# Designing a minibinder against SufE

The target is the Fe-S metabolism protein SufE, from the Bacteroidota/Chlorobiota group.

Target sequence: MASFLEKESDLESRFSRLPDWELKYKYIMSMGEKVGLLPPEEIVPDKLVQGCQSQVWLVAEPQHDKQGNVASIHYRTDSDSAITKGLAALVAGYYSGESPEDIVKQEPTFLSKLGLDTHLSPTRSNGLLAMVRQIKQLAVVAMS

Starting binder: SRRRRRERRRRLREAKAHLLRLARRFYARRRAQARARFAGNPELRERALRAIRRHERRDVRMIRSIADDDAHDFDLREYPDVEYPR

Co-folded model of the target and the binder:
């Protein structure tokens, strides 16, 4: 799996080449389309990210090693907004495939490196940070 | 230059059209899902379809407004919420 540094470098390089926010949103929304829809049985209240204005559903899928320990977590996500789904897919993809310990430690520095923290409204930025918090909470649960 | 400005506008129009196609595809899938999920309950189906249309109109409005303002002034606020103080 790619390290967080490799993921950040790749995202920064792809995002920085896009000269306008319209083109950046094309990239983001394309990511949301690629991840598809969650099945209806997962569009349920206990999968909702707390603290988001738009509804965002988040599912953690721990991957186990031969000893039965959680080696990594894959995150799947969905939303009731096409734009929000793209943003959620970006965050979920950033954290997916990493160990629970690394997920808990990793600050979401990519948000500021991509300019999302200053571009998005405070409400939207706080929603993405709420998603990061829940990603980390699910990683802590997976470790226990 | 004038040529560079025209090319940028063309590129942005194409990107905006692409964003609208992505949104239409997303909401078409959502409508299909709602129709299947609530096939036996017309009242719940109509409520779900109304909610989907509401979210679609908001996303479409946001996409269409990108070209009206500077790109870095773009605001993704969809619904205000008291949970996200500065």

All structures and binding outcomes here are computed predictions, not measurements.

## 1. L19E

The starting binder is our first template. Its L19, in the first helix, rests against the target's Y25, K26 and M29. What happens with glutamate here?

The variant ranks worse and cannot be placed confidently on the target. Glutamate could in principle pair with the lysine, but it probably gives up nonpolar contact and partly buries a charge.

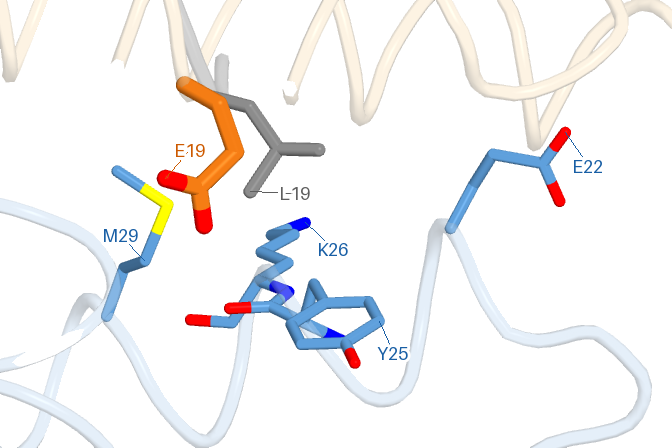
L19E, overlaid on the template's pose near target E22, Y25, K26 and M29, with the old side chain gray, the new one orange and target residues blue. Throughout, dashed lines are the polar contacts of just the one model drawn; the description keeps to bonds found in a majority of the models.

## 2. A23M

One turn along, the binder's A23 only grazes the target's M29 and A82. How does a long, flexible methionine fare?

It makes a far poorer predicted binder, with no reliable pose. The space beside alanine may be too tight for a larger side chain.

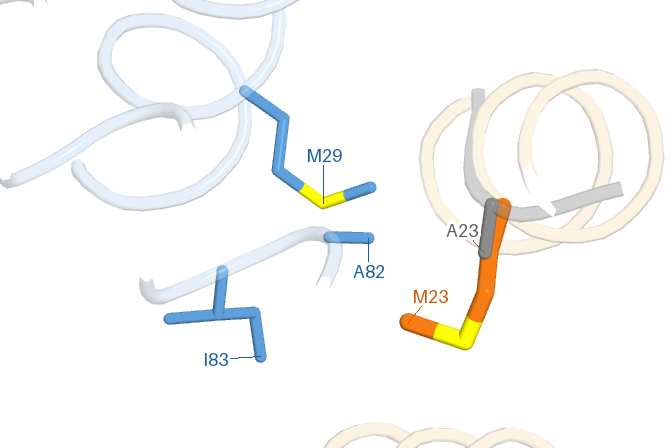
A23M beside target M29, A82 and I83.

## 3. L22K

The binder's L22, also in the first helix, lies against target M29, with the acidic E33 nearby. What does lysine do here?

This variant ranks worse, and its placement is uncertain. Any attraction to E33 seems not to repay the loss of a compact hydrophobic group against methionine.

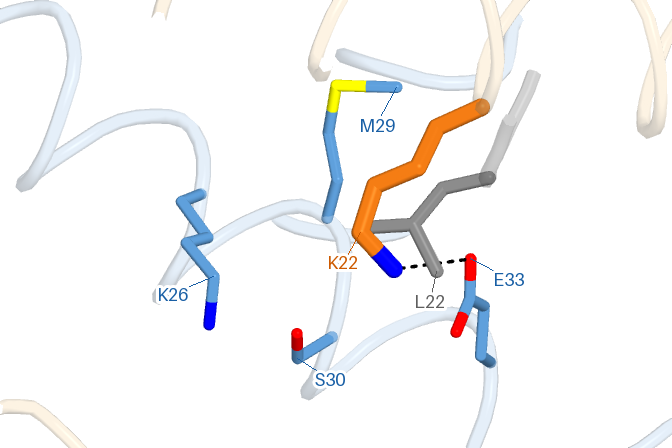
L22K among target K26, M29, S30 and E33.

## 4. L22R

Arginine spreads its positive charge over a broad, flat tip. Does it behave differently in place of the leucine touching target M29?

L22R also ranks worse than the template, with no dependable pose. Together, the two mutations suggest that long, charged side chains suit this spot poorly.

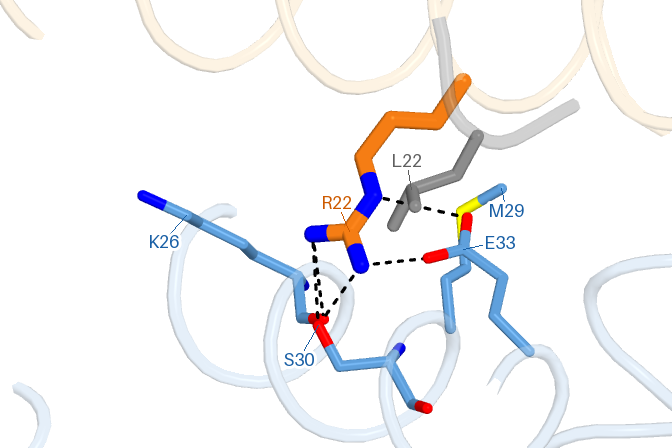
L22R with target K26, M29, S30 and E33.

## 5. F26M

The ring of the binder's F26 reaches from the first helix to target D80, S81, A82 and K85. Can methionine stand in for it?

The ranking is far worse, and no convincing complex emerges. Methionine is hydrophobic too, but probably cannot reproduce the ring's broad, rigid face.

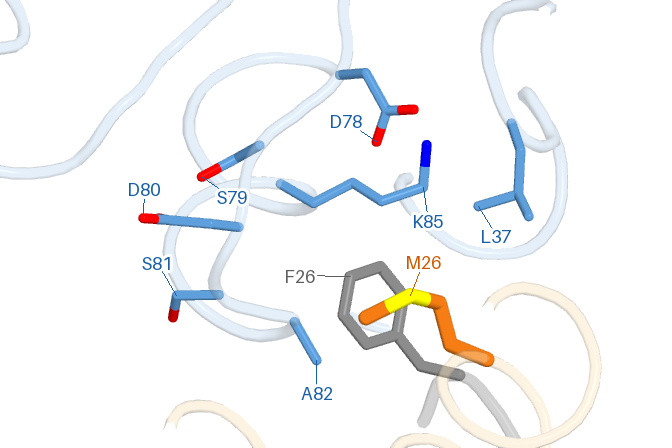
F26M near target L37, D78 to A82, and K85.

## 6. A23L

Return to the binder's A23 and its faint contact with target M29 and A82. What about leucine, which is shorter than methionine and branched?

Leucine gives a poorer predicted binder with an unsettled pose, though the drop is smaller than with methionine. Both results fit the idea that this position needs to stay small.

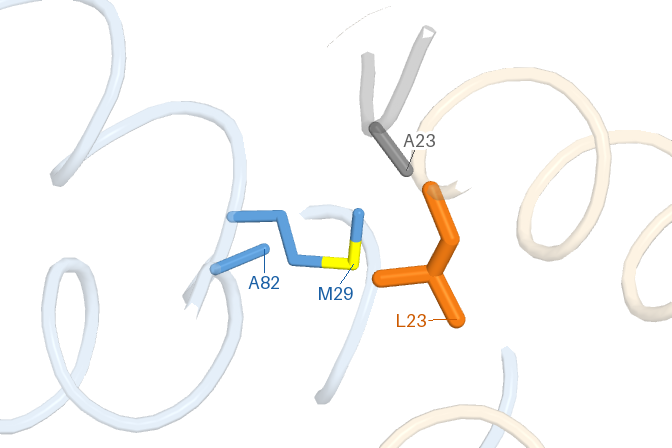
A23L next to target M29 and A82.

## 7. I63E

From the binder's second helix, I63 also presses on target M29. How does the interface respond to glutamate there?

The variant ranks far worse and lacks a trustworthy pose. As at position 19, the likely cost is placing a carboxylate, which prefers water, against a nonpolar patch.

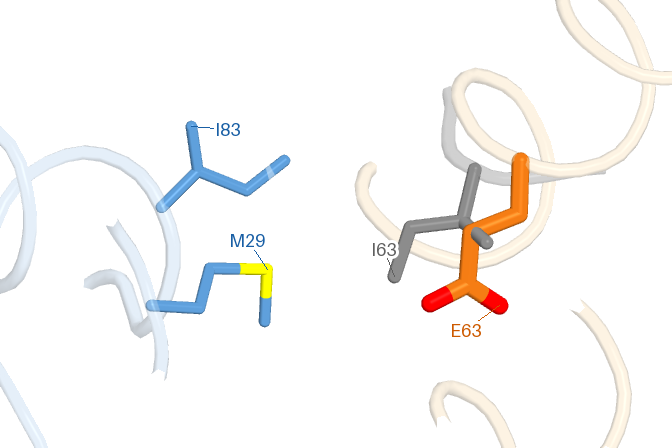
I63E, overlaid on the template's pose, with target M29 and I83.

## 8. Y27L

The binder's Y27, in the first helix, touches target A82 and hydrogen bonds to its backbone. What follows when leucine replaces it?

Predicted binding is far poorer, and the binder's position becomes unclear. Leucine's side chain cannot form that hydrogen bond, but the ring disappears too, so either loss could be responsible.

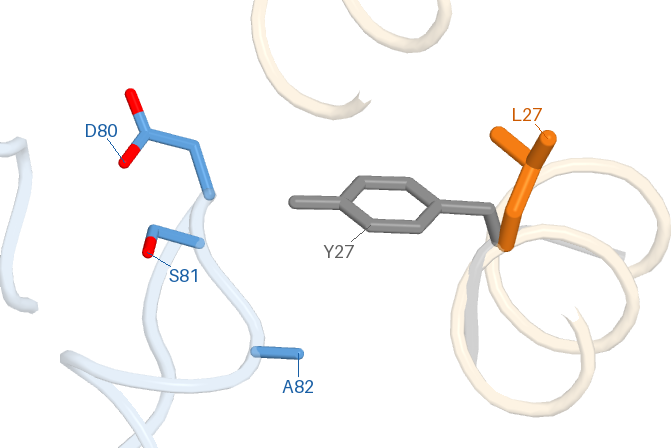
Y27L beside target D80, S81 and A82.

## 9. F26V

Consider again the binder's F26, lying across target D80, S81, A82 and K85. Is a compact valine enough?

F26V ranks far worse, without a credible pose. Valine is probably too short to cover this surface, and its branching close to the backbone is also less favorable in a helix.

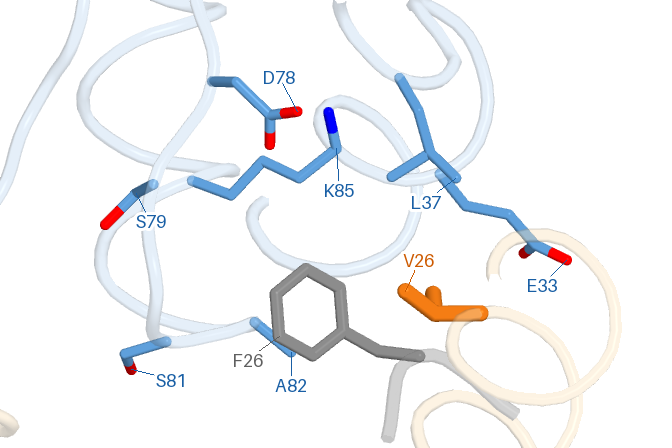
F26V near target E33, L37, D78, S79, S81, A82 and K85.

## 10. R29F

Farther along the first helix, the binder's R29 leans on target L37. How does phenylalanine do against that leucine?

The result is a far poorer predicted binder that cannot be confidently positioned. The original contact does not explain why, although a rigid ring may fit less easily than arginine's flexible chain.

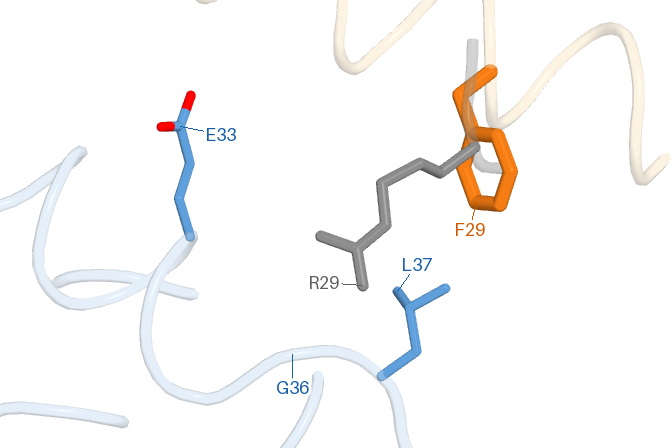
R29F with target E33, G36 and L37.

## 11. F26H

Histidine offers a smaller, more polar ring. Can it take over the contacts of the binder's F26 with target D80, S81, A82 and K85?

It ranks far worse, again leaving the pose unresolved. Taken with methionine and valine, this suggests that the site wants size, flatness and hydrophobicity together.

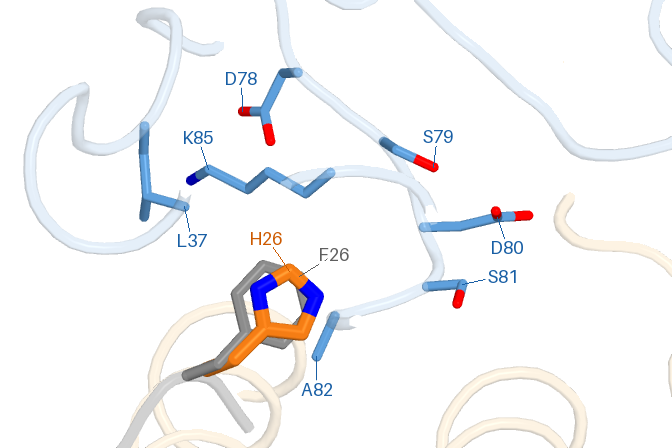
F26H near target L37, D78 to A82, and K85.

## 12. R8Q

Near the start of the first helix, the binder's R8 forms a salt bridge with target D20. What is the effect of neutral glutamine?

The variant ranks worse, and no clear pose is found. Glutamine can hydrogen bond but has no charge to complement aspartate, so the salt bridge probably matters.

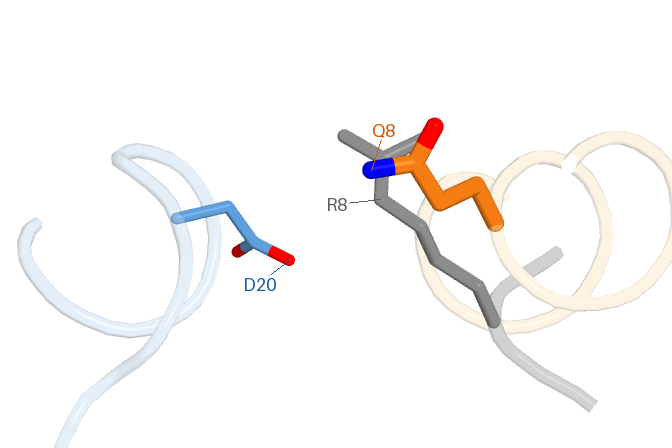
R8Q and target D20.

## 13. L22I

Isoleucine is an isomer of leucine, branching one carbon nearer the backbone. What does it change at the binder's L22, against target M29?

This variant ranks far better and becomes the template. I22 keeps the M29 contact and also touches target E33. The pose shifts, bringing the binder's F26 against target L37 and taking its A15 away from target L23. Unlike lysine and arginine, isoleucine preserves a compact nonpolar surface, and its shape may let the helix settle more snugly.

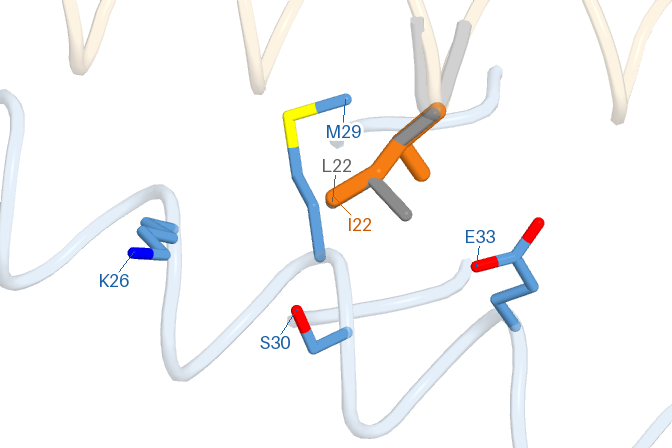
L22I among target K26, M29, S30 and E33.

## 14. Q33N

In the L22I template, Q33 of the first helix hydrogen bonds to the backbone of target L38 and touches P40. How does asparagine, the same amide on a shorter chain, compare?

It is a poorer predicted binder. N33 merely brushes target L37, the pose moves, and the binder's R30 loses its hydrogen bond to the backbone of target S79. The amide apparently needs glutamine's reach.

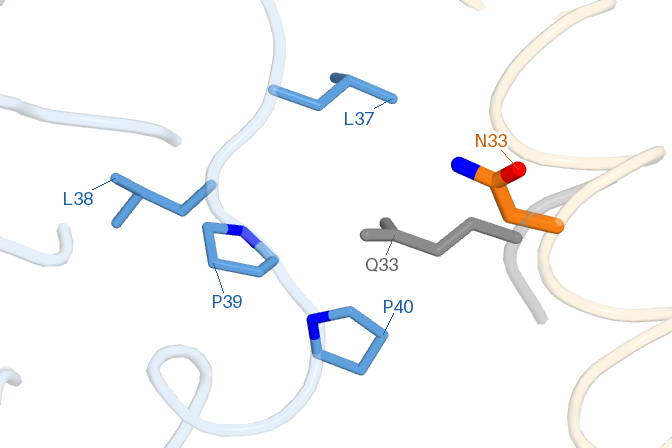
Q33N beside target L37, L38, P39 and P40.

## 15. E83Q

The binder's E83 sits in the loop at its C-terminal end and has no lasting contact with the target. What comes of exchanging its acid for an amide?

The variant ranks better, so the template now carries both L22I and E83Q. The pose shifts, and Q83 rests against target Q55. Removing the charge may make it easier for the tail to lie on the target's surface.

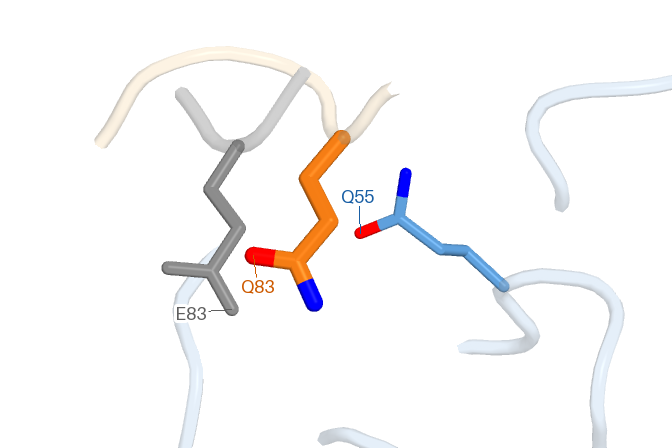
E83Q and target Q55.

## 16. A15L

In this template, A15 of the first helix touches target E22. What does the extra bulk of leucine do?

A15L ranks far worse. Leucine reaches target L23 and K26, but the pose changes, and target D20 loses its salt bridges with the binder's R8 and R11 as well as its contact with L12. The larger side chain probably levers this end of the helix away.

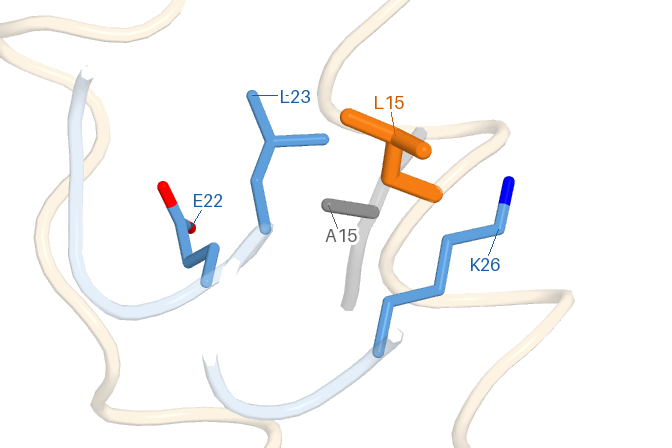
A15L with target E22, L23 and K26.

## 17. H72Q

The binder's H72, in the loop after the second helix, hardly reaches target H119. How does glutamine perform there?

The variant is a poorer predicted binder. Q72 hydrogen bonds to the backbone of target H119 and touches H119 and L120. Elsewhere, however, the binder's R30 leaves target L37, and its Q33 loses both the bond to target L38 and the contact with P40. These losses seem to outweigh the local gain.

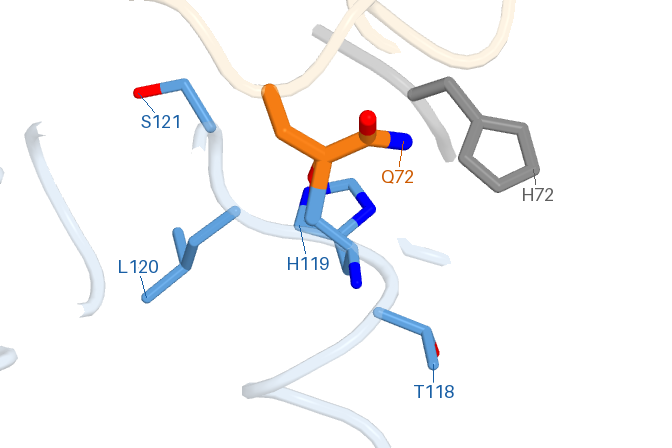
H72Q, with the template overlaid on the variant's pose, near target T118, H119, L120 and S121.

## 18. I66F

Just past the second helix, the binder's I66 nestles against target W21, E22 and Y25. What happens with phenylalanine beside these aromatic residues?

The ranking is about the same, and the template keeps isoleucine. F66 retains E22 and Y25 but not W21, while the binder's K16 no longer rests on target E22. This site seems to tolerate either hydrophobic shape.

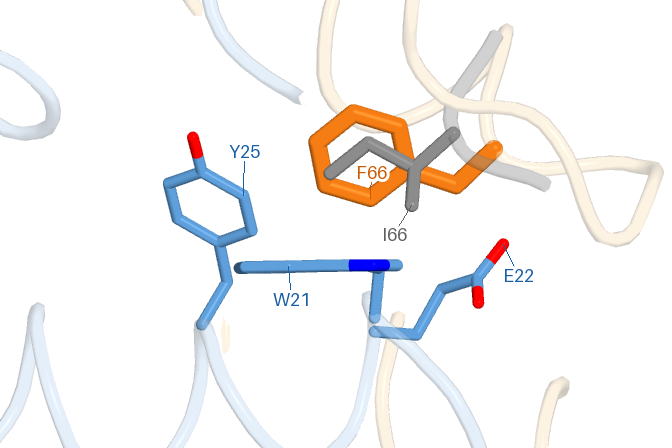
I66F beside target W21, E22 and Y25.

## What SufE wants from a binder

The best design carries L22I and E83Q. It ranks far better than the starting binder, and its interface is predicted with confidence.

Final binder: SRRRRRERRRRLREAKAHLLRIARRFYARRRAQARARFAGNPELRERALRAIRRHERRDVRMIRSIADDDAHDFDLREYPDVQYPR

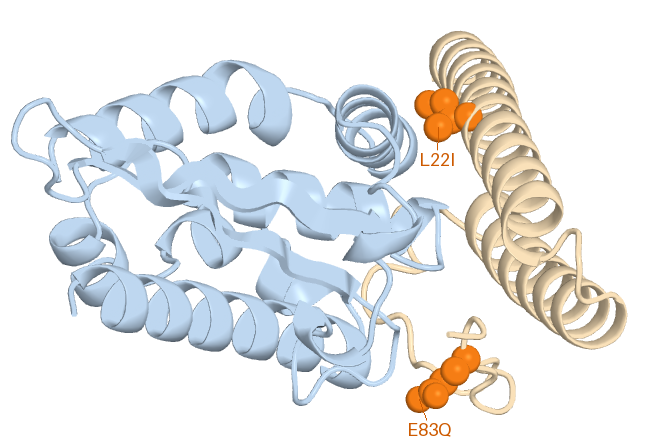
The final complex, with the target pale blue, the binder pale orange and the mutated side chains as orange spheres.

The predictions favor nonpolar side chains around target M29: the binder's L19, I63 and position 22, where isoleucine outranks leucine. Against target D80 to A82, they favor the binder's F26 for its large hydrophobic ring and Y27, which offers both a ring and hydrogen bonding to the backbone. The binder's A15 and A23 are best left small, while position 66 accepts isoleucine or phenylalanine.

Around this core, the predictions favor the binder's R8 facing target D20, R29 along L37, Q33 reaching the L38 backbone, and neutral Q83 beside Q55. The final model also pairs the binder's R11, K16, R25 and R30 with target D20, E22, E33 and D78, respectively, and its D59 with target S81 and A82, although no mutation tests these.

The predictions argue against putting charges on the M29 patch, replacing the two central rings, and enlarging the two alanines. They also caution against new contacts that come at the expense of established ones, as with A15L and H72Q.